# Changing an antibody against a sigma-70 region 4 protein, one trial at a time

The target is the RNA polymerase sigma-70 region 4 domain-containing protein from Candidatus Blackburnbacteria.

Target sequence: MNQVDLAALTIYHDLITTLRERGYTEAESAEIFANLTAQAEMEVVEELISKLTDEQLAKLRDLPENATGEEIASHMGIDGEEVDSVRAQKVTQLLSELAPVIDAGDDQTV

Starting antibody, heavy and light variable domains, each numbered sequentially: VH: EVQLVESGGGLVKPGGSLKLSCAASGFTFSRYSMSWVRQTPEKRLEWVAMITYDGSEKYYPDSVKGRFTISRDNAKNTLYLQMSSLRSEDTAMYYCARAELLYKLGYWGQGTLVTVSA VL: DIQMTQSPASQSASLGESVTITCLASQTINSQLAWYQQKPGKSPQLLIYAASTLADGVPSRFSGSGSGTKFSFKISSLQAEDFVSYYCQQLSSYPFTFGGGTKLEIK

Here is the predicted structure of the unmutated complex.
Amino acid sequence: MNQVDLAALTIYHDLITTLRERGYTEAESAEIFANLTAQAEMEVVEELISKLTDEQLAKLRDLPENATGEEIASHMGIDGEEVDSVRAQKVTQLLSELAPVIDAGDDQTV
Amino acid sequence: EVQLVESGGGLVKPGGSLKLSCAASGFTFSRYSMSWVRQTPEKRLEWVAMITYDGSEKYYPDSVKGRFTISRDNAKNTLYLQMSSLRSEDTAMYYCARAELLYKLGYWGQGTLVTVSA
Amino acid sequence: DIQMTQSPASQSASLGESVTITCLASQTINSQLAWYQQKPGKSPQLLIYAASTLADGVPSRFSGSGSGTKFSFKISSLQAEDFVSYYCQQLSSYPFTFGGGTKLEIK
């Protein structure tokens, strides 16, 4: 596991820890985590595609429509560390959008 | 509104000890990690400790590890910093702060001054 | 430890101008950077987190950008109350280090 993979894992660990701190249930936390990771992967794929030349875009026909960011990067010869760095940045930005809600806590349940 | 009020600062000789307190109000204290940050006379900011919401994990930079202990009492809504083996370079204004998602410090107290001098 | 190099240490500017402050990280911090404002005699206040997200209630003349190792903080159309000190902080890994600060002075 490289440093980029460790950074992404640390970010996810911090999210789960924070959700527990704020009193989210395990089910609520799992749903938030699942939605975040799905959205992050979509944004990674979009970012990688945006960097392609027209020739490279034409070559994507060899990949399935649901190709992951890792599969796209492998097809293009992009370094796995670059993919993991992009993922960490996308996750950070998505969390910044959630922070006002998560940091306000959930005192309404009491 | 979130309020954090530090106390317990003062003048202490090198090698001495001091315990700082931070009284929290306006939020559910037991749901947030907390930090101590200090500001030196040269105006440099230094993070000095963090404690998780339940007190189960504590983190320190090497400069204070073994000398400072962060703790909390969730029943009293109070954060503590026990300082020992104090040195002149520990002279600073000590702030408590609420740690939020992405570790950002969204709320700070007004600080308590610690002066370490012979 | 991640070293944060903040520049300039001080900056003079006039009302209505724009200024940019830079923080360089000794290794990637993946946009995990916050900016704080500190008025004389007061504690720091959070302005920006995640490199570019404004905290609640922060005027839009403040902005942040950057990722990886190089980050910029900009104040557009400087107001009198903006001539104070600013600090960056990396929040990627312990210990969460601050930049050395920038004092913004009127003139």
């Amino acid at each position: 596991m490289n440093q980029v993979d460790l950074a992404a894992l640390t970010i996810y660990h911090d999210l789960i820890t924070t959700l527990r701190e704020r009193g989210y249930t395990e089910a609520e936390s799992a749903e938030i985590f699942a939605n975040l990771t799905a959205q992050a992967e979509m944004e990674v794929v979009e970012e990688l595609i945006s960097k392609l030349t027209d020739e490279q875009l034409a070559k994507l026909r060899d990949l399935p429509e649901n190709a992951t960011g890792e599969e796209i990067a492998s097809h293009m010869g992009i370094d796995g560390e670059e993919v993991d760095s992009v993922r960490a940045q996308k996750v950070t930005q998505l969390l910044s959008e959630l922070a006002p809600v998560i940091d306000a806590g959930d005192d309404q349940t009491v | 509104e979130v309020q954090l009020v530090e106390s317990g600062g003062g003048l202490v000789k090198p090698g001495g000890s001091l315990k700082l307190s931070c009284a929290a109000s306006g939020f559910t204290f037991s749901r947030y990690s907390m930090s101590w940050v200090r500001q030196t006379p040269e105006k440099r900011l230094e993070w000095v400790a963090m404690i998780t919401y339940d007190g189960s994990e504590k983190y320190y930079p090497d400069s204070v590890k073994g000398r400072f202990t962060i703790s909390r009492d969730n029943a009293k809504n109070t954060l503590y910093l026990q300082m020992s083996s104090l040195r002149s370079e520990d002279t600073a204004m000590y702030y408590c702060a609420r740690a939020e998602l992405l570790y950002k410090l969204g709320y700070w107290g007004q600080g308590t001054l610690v002066t370490v001098s012979a | 430890d991640i070293q944060m190099t903040q520049s300039p240490a001080s900056q003079s500017a006039s009302l209505g101008e724009s200024v940019t402050i830079t923080c360089l990280a000794s290794q990637t911090i993946n946009s995990q950077l916050a900016w704080y404002q500190q008025k004389p005699g007061k504690s720091p206040q959070l302005l920006i987190y995640a490199a570019s997200t404004l905290a609640d209630g922060v005027p839009s003349r403040f902005s942040g950008s950057g990722s990886g190792t190089k980050f910029s903080f900009k104040i557009s159309s400087l107001q009198a109350e903006d001539f104070v000190s600013y600090y960056c902080q990396q929040l990627s890994s312990y210990p969460f280090t601050f930049g050395g600060g920038t004092k913004l002075e009127i003139k």

Structures and outcomes here are all computed, not measured; they are what a structure prediction model expects, and real binding may differ.

1. Answer with up, down, or flat: how does the variant with heavy R31N and heavy L101A affect binding, compared with the starting antibody as the baseline? Down, and by a large margin, in the prediction. In the baseline, heavy Arg31 packs against the target's Glu21 and Arg22, and its backbone hydrogen-bonds to Arg22. Heavy Leu101 sits among the target's Leu15, Thr18, Leu95, Ala99 and Ile102, with a backbone hydrogen bond to Asp103. The variant has no reliable modelled placement, so its new contacts can't be read. Alanine's smaller side chain probably fills the greasy pocket less well, though the two substitutions aren't separated. The starting antibody remains the baseline.

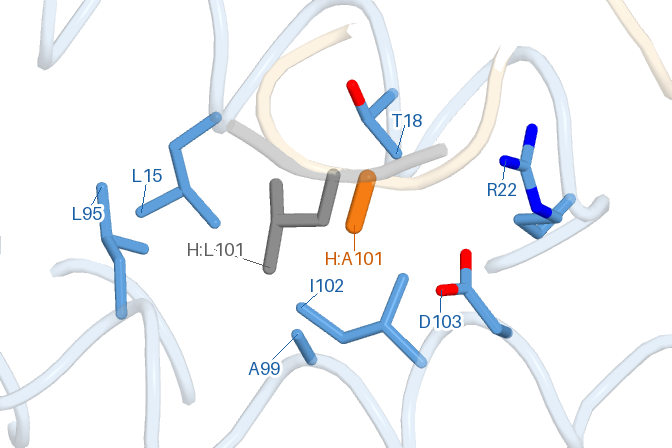
Heavy L101A near the target's Leu15, Thr18, Leu95, Ala99, Ile102 and Asp103, with the old side chain gray, the new one orange and target residues blue. Dashes in these pictures mark polar contacts in a single prediction; the discussion ignores those that don't recur across predictions.

2. Is the pair heavy Y32F and light Q32A an upgrade over the baseline for binding? No, it's a predicted downgrade. Heavy Tyr32 packs on the target's Arg22, and its side chain hydrogen-bonds to the backbone of Asp103; phenylalanine keeps the packing but loses that bond. Light Gln32 packs on the target's Ile11 and Thr92, while alanine makes no lasting contact. The likely cost is lost contact on both chains, in shares this trial can't assign. The baseline is unchanged.

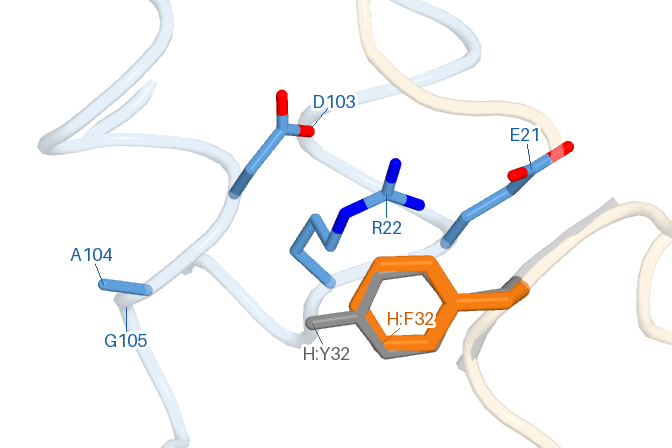
Heavy Y32F beside the target's Glu21, Arg22 and Asp103.

3. Would the variant with heavy Y32F and light N30Y bind the target better or worse than the baseline? Better, according to the model. Heavy Phe32 again gives up tyrosine's hydrogen bond, but now packs on both Arg22 and Asp103 of the target. Light Asn30 touches the target's Ala88 and Gln89; tyrosine there packs on Ala7, Ser85 and Ala88. Heavy Leu101 loses its contact with Leu15. The larger aromatic side chain at light 30 may cover more of the helix surface, but the gain belongs to the pair. This variant, with both substitutions, becomes the baseline.

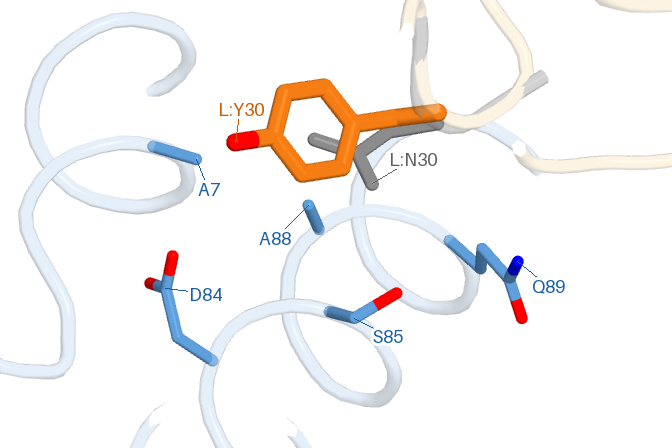
Light N30Y beside the target's Ala7, Ser85, Ala88 and Gln89.

4. With heavy Y53I and heavy L102F in place, would the binder hold onto the target more firmly? No, much less firmly, by prediction. Heavy Tyr53 packs on the target's Glu21, and heavy Leu102 packs among Thr92, Leu95 and Ser96. The model settles on no dependable position for the variant, so what replaces those contacts is unknown. Phenylalanine is still hydrophobic, so greasiness alone doesn't account for the drop; its bulkier ring may not suit leucine's place. The baseline stays.

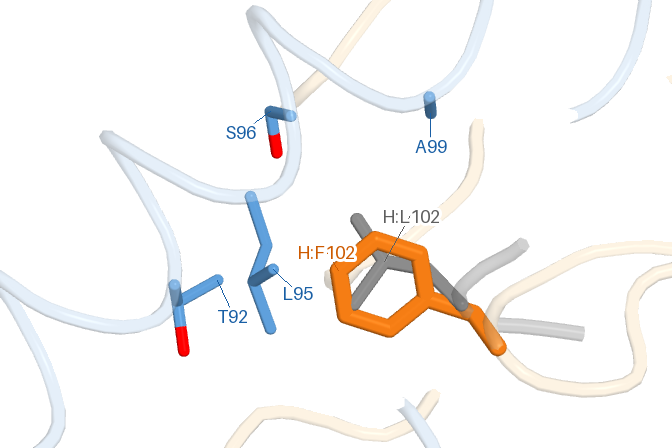
Heavy L102F near the target's Thr92, Leu95, Ser96 and Ala99.

5. Does combining heavy S33Y and heavy Y103R reduce the binder's affinity for the target? No, predicted affinity seems steady. Heavy Ser33 forms hydrogen bonds to the target's Glu21 through both its backbone and its side chain, and tyrosine keeps no lasting contact. Heavy Tyr103 packs on and hydrogen-bonds to Asp14; arginine forms a salt bridge with it instead. Heavy Tyr53 also gains packing on Thr17. The new pairing of opposite charges may offset what is lost at Glu21. With no clear gain, the baseline is kept.

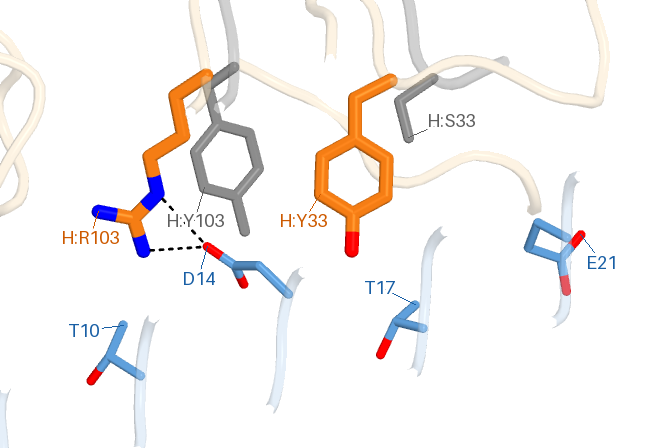
Heavy S33Y and heavy Y103R near the target's Asp14, Thr17 and Glu21.

6. Real talk, are heavy G26V and light A50K together bad news for binding? Yes, predicted binding suffers badly. Yet heavy Gly26 has no lasting contact with the target in the baseline, and light Ala50 only grazes Thr92 and Ser96. The variant's own placement is too uncertain to interpret. The contacts therefore don't explain the size of the drop, nor say which substitution matters more. The baseline carries on unchanged.

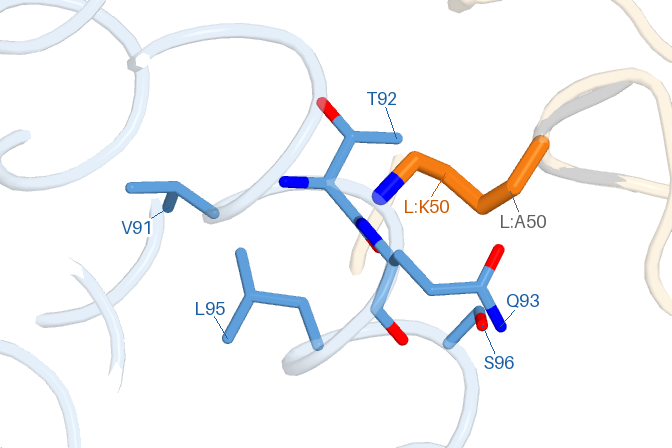
Light A50K, laid onto the earlier design's pose, near the target's Thr92, Gln93 and Ser96.

7. Answer with up, down, or flat: how does the variant with heavy F32L and heavy E100S affect binding? Down, steeply, in the prediction. Heavy Phe32 packs on the target's Arg22 and Asp103. Heavy Glu100 also packs on Asp103, although the two carry like charges. No trustworthy pose emerges for the variant. On charge alone, removing Glu100 ought to ease repulsion, so losing the aromatic ring at heavy 32 is the more natural suspect, though not a proven one. The baseline remains in place.

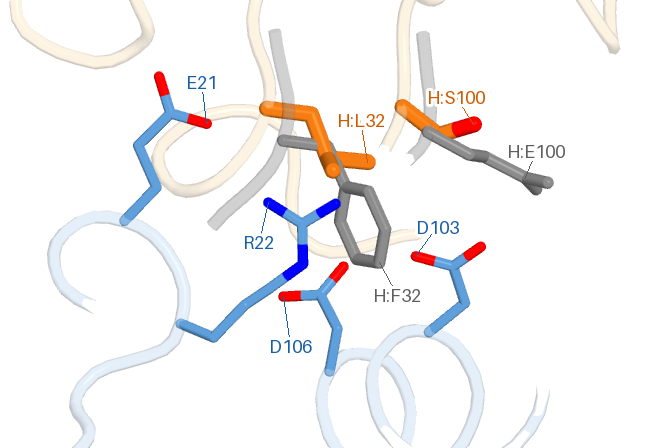
Heavy F32L and heavy E100S near the target's Arg22 and Asp103.

8. Is the combination of heavy R31K and heavy L102I an upgrade over the baseline for binding? No, it's a large predicted downgrade. Heavy Lys31 keeps the backbone hydrogen bond to the target's Arg22 but loses arginine's packing there. Heavy Ile102 packs only on Leu95, giving up Thr92 and Ser96, while its backbone gains a hydrogen bond to Asp14. Heavy Leu101 picks up Leu15. Isoleucine is as greasy as leucine but shaped differently, which may be why it covers less here. The baseline doesn't move.

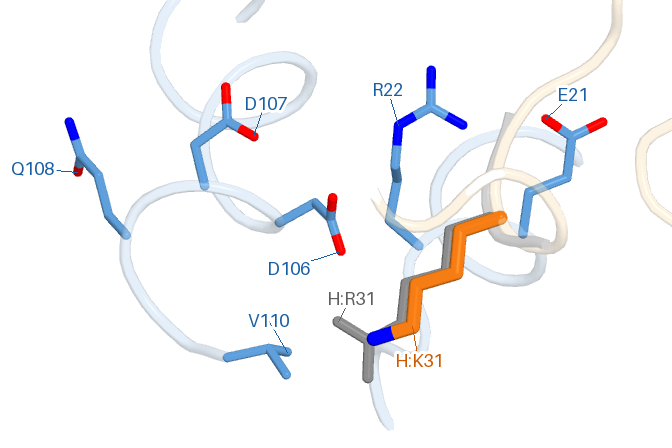
Heavy R31K beside the target's Glu21, Arg22 and Asp107.

9. Would the variant with heavy Y53F and heavy L102E bind the target better or worse than the baseline? Much worse, the model expects. Heavy Tyr53 packs on the target's Glu21, and heavy Leu102 on Thr92, Leu95 and Ser96. Once more the variant can't be placed with confidence, so its contacts stay unknown. Glutamate brings a negative charge to a spot where leucine meets the greasy Leu95, a plausible reason for the loss, although the change at heavy 53 isn't ruled out. The baseline holds.

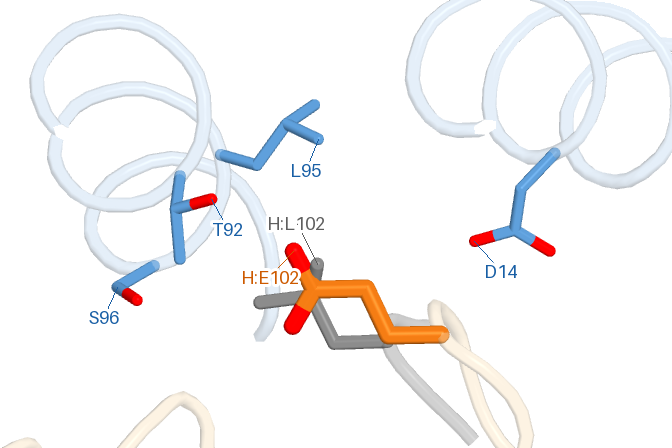
Heavy L102E near the target's Asp14, Thr92, Leu95 and Ser96.

10. With light Y30F and light S31L in place, would the binder hold onto the target more firmly? No, about as firmly as before, by prediction. Light Phe30 keeps tyrosine's packing on the target's Ala7, Ser85 and Ala88 and adds Val4 and Gln89. Light Ser31 touches only Thr92, whereas leucine also reaches Gln89 and Gln93. Phenylalanine preserves the aromatic ring, which may be why the change at light 30 is tolerated. The extra contacts bring no clear predicted benefit, and the baseline stays as it is.

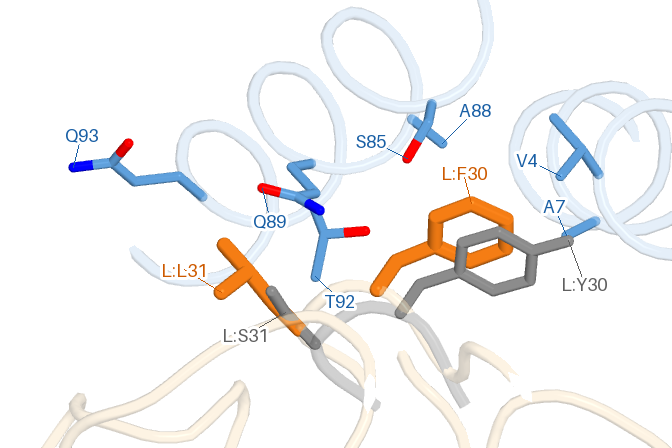
Light Y30F and light S31L near the target's Val4, Ala7, Ala88, Gln89, Thr92 and Gln93.

11. Does pairing light Y30P with light Y49D reduce the binder's affinity for the target? Yes, predicted affinity seems to fall sharply. Light Pro30 packs only on the target's Ala7, though its backbone gains a hydrogen bond to Thr92. Light Tyr49 packs on Ser96 and Ala99 and hydrogen-bonds to the backbone of Ser96; aspartate still bonds to Ser96 but loses Ala99. Light Ala50 gains packing on Thr92. On the heavy chain, Lys104 loses its salt bridge with Asp103, Glu100 its packing there, and Leu102 its contact with Ser96. Replacing two aromatic residues probably removes useful packing surface. The baseline is retained.

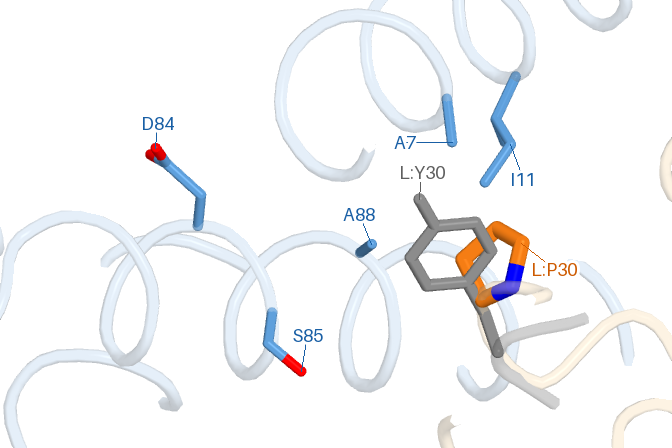
Light Y30P near the target's Ala7, Ile11, Ser85 and Ala88.

12. Real talk, are heavy F27Y and heavy K104V together bad news for binding? Yes, predicted binding drops a long way. Heavy Phe27 has no lasting contact with the target, but heavy Lys104 forms a salt bridge with Asp103. The variant's pose is too unsure to show what follows. Valine has no charge with which to answer Asp103, so losing the salt bridge is the likelier cause, even if this trial doesn't isolate it. The baseline is left alone.

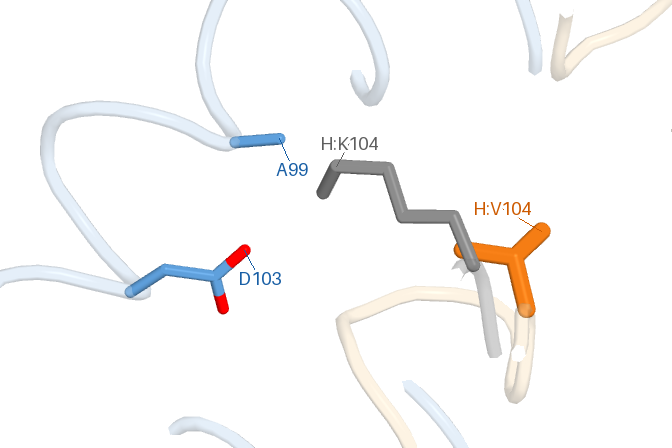
Heavy K104V near the target's Ala99 and Asp103.

13. Answer with up, down, or flat: how does the variant with light Y30N and light A50G affect binding? Down, in the prediction. Light Asn30, the residue found in the starting antibody, packs only on the target's Ala88, with a new backbone hydrogen bond to Thr92; contacts with Ala7 and Ser85 disappear. Light Gly50 brushes Thr92 and Ser96 just as alanine does. Light Thr53 loses its hydrogen bond to Ser96. Asparagine's smaller side chain probably covers less of the target than tyrosine's, but glycine may contribute too. The baseline is not replaced.

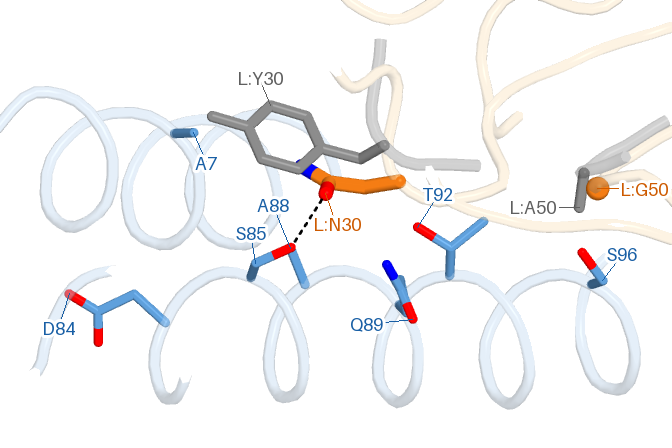
Light Y30N and light A50G near the target's Ala7, Ser85, Ala88, Thr92 and Ser96.

14. Is the pair light S31I and light Y94F an upgrade over the baseline for binding? Yes, it's a predicted upgrade. Light Ser31 packs on the target's Thr92; isoleucine packs on Gln89, Thr92 and Gln93. Light 94 has no lasting contact as either tyrosine or phenylalanine. Isoleucine's larger greasy side chain may help by covering more of the helix. Still, leucine reaches the same three residues in trial 10 without a clear gain, so contacts alone don't settle the matter. Both substitutions pass into the new baseline.

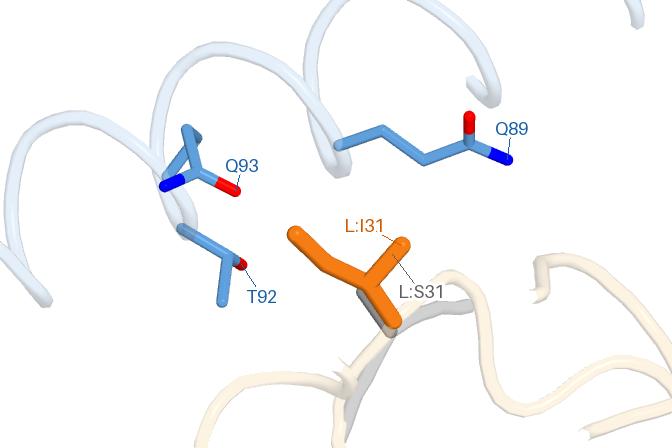
Light S31I near the target's Gln89, Thr92 and Gln93.

15. Would the variant with heavy E100G and heavy L101T bind the target better or worse than the baseline? Neither; the model expects about the same. Heavy Gly100 only skims the target's Arg22 and Asp103. Heavy Thr101 keeps packing on Ala99 but loses Leu15, Thr18, Leu95 and Ile102; it retains the backbone hydrogen bond to Asp103 and adds another hydrogen bond to that residue. Light Gln32 loses its packing and hydrogen bond at Thr92. Threonine's added polar contact may make up for lost greasy packing. The baseline remains.

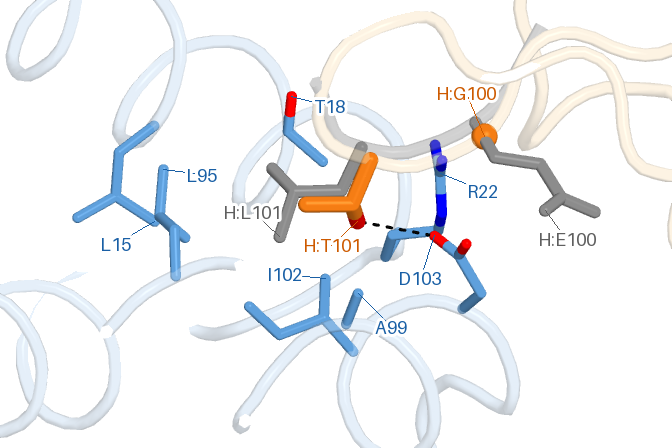
Heavy E100G and heavy L101T near the target's Leu15, Thr18, Leu95, Ala99, Ile102 and Asp103.

16. With heavy Y53A and light I31Q in place, would the binder hold onto the target more firmly? No, about as firmly as before, by prediction. Heavy Ala53 still packs on the target's Glu21 and gains a backbone hydrogen bond to it. Light Gln31 keeps isoleucine's packing on Gln89, Thr92 and Gln93 and adds a hydrogen bond to Gln93. Glutamine is polar, like the two glutamines it meets, which may be why it is tolerated. The baseline is not changed.

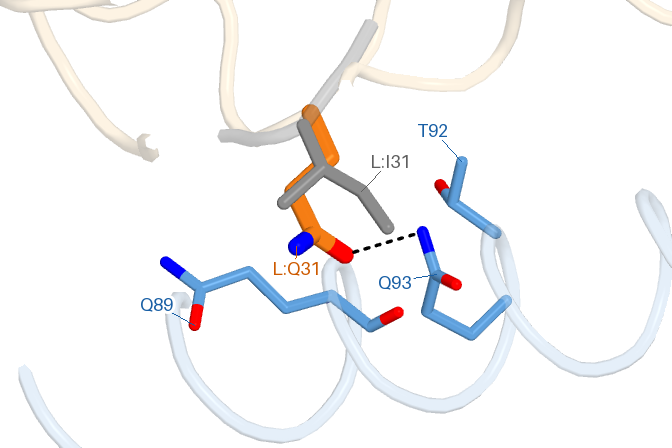
Light I31Q near the target's Gln89, Thr92 and Gln93.

17. Does putting heavy L101V and light I31Q together reduce the binder's affinity for the target? Yes, predicted affinity seems to fall heavily. Heavy Val101 packs on the target's Leu95, Ala99, Ile102 and Asp103 and keeps the backbone hydrogen bond to Asp103, but loses Leu15 and Thr18. Light Gln31 now barely reaches its neighbors, and light Gln32 loses Thr92. Since light I31Q is tolerated in trial 16, valine is a suspect: it is smaller than leucine and lacks threonine's hydroxyl. The combination itself could also matter. The baseline persists.

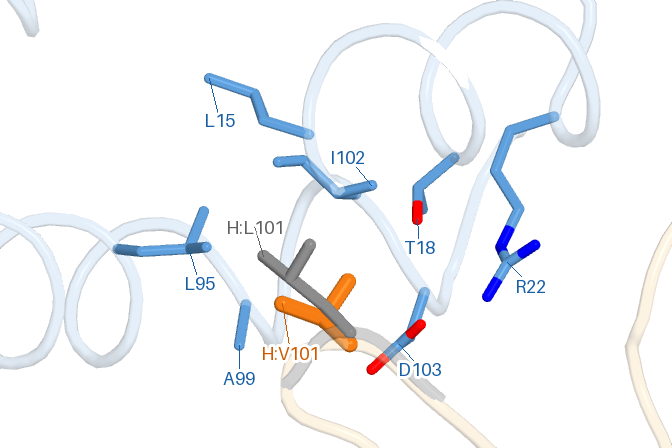
Heavy L101V near the target's Leu15, Thr18, Leu95, Ala99, Ile102 and Asp103.

18. Real talk, are heavy A99V and heavy L101T together bad news for binding? No, good news: predicted binding rises. Heavy Val99, like alanine, just grazes the target's Arg22. Heavy Thr101 packs on Leu95 and Ala99, giving up Leu15, Thr18 and Ile102, while keeping its backbone hydrogen bond to Asp103 and adding a second hydrogen bond there. That polar link may compensate for the lost packing. Threonine comes out flat beside heavy E100G, so keeping Glu100, adding Val99, or both could make the difference. This variant becomes the baseline.

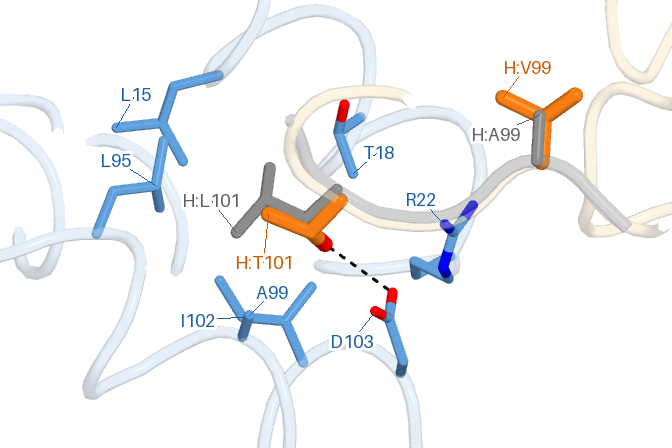
Heavy A99V and heavy L101T near the target's Arg22, Leu95, Ala99 and Asp103.

The variant from trial 18 is the overall best, and is predicted to bind far better than the starting antibody. It carries heavy Y32F, A99V and L101T with light N30Y, S31I and Y94F.

Final antibody, heavy and light variable domains: VH: EVQLVESGGGLVKPGGSLKLSCAASGFTFSRFSMSWVRQTPEKRLEWVAMITYDGSEKYYPDSVKGRFTISRDNAKNTLYLQMSSLRSEDTAMYYCARVETLYKLGYWGQGTLVTVSA VL: DIQMTQSPASQSASLGESVTITCLASQTIYIQLAWYQQKPGKSPQLLIYAASTLADGVPSRFSGSGSGTKFSFKISSLQAEDFVSYYCQQLSSFPFTFGGGTKLEIK

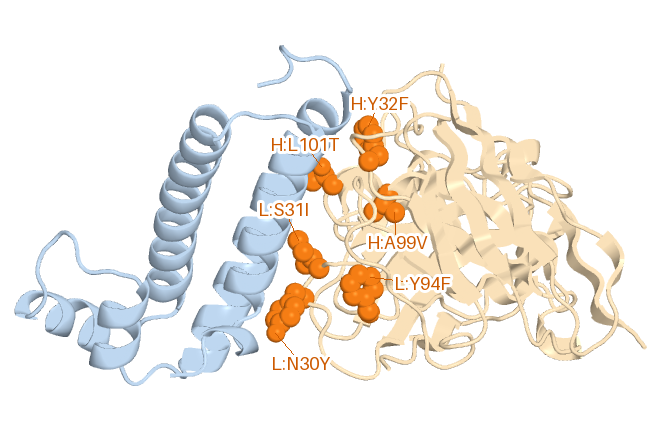
The whole final complex, with the target pale blue, the binder pale orange and the side chains that differ from the start shown as orange spheres.

What does this target want from a binder? The predictions favor a heavy chain that keeps leucine at 102, against Thr92, Leu95 and Ser96: phenylalanine, isoleucine and glutamate all fare much worse, though always with a partner substitution. They also favor lysine at heavy 104, whose positive charge answers Asp103. At heavy 101, leucine and threonine both work in context, while variants with alanine or valine fall far behind. An aromatic residue suits heavy 32, and arginine at heavy 31 is the safer choice beside Arg22, although neither preference is isolated.

On the light chain, the predictions favor an aromatic residue at 30, over Ala7, Ser85 and Ala88; asparagine and proline do worse in their pairs. Isoleucine at 31 is part of an improvement, but leucine and glutamine can be tolerated. Glutamine at 32 and tyrosine at 49 look worth keeping, with the same caution about paired changes.

Some positions look more forgiving. Heavy 53 accepts alanine, and heavy 33 and 103 accept a joint change that keeps a partner for Asp14. The main things to avoid are a negative charge or a reshaped side chain at heavy 102, and the loss of positive charge at heavy 104. Caution also applies away from the main contacts: the variants altering heavy 26 with light 50, or heavy 27 with heavy 104, fall sharply, and contacts at heavy 26, heavy 27 and light 50 don't explain why.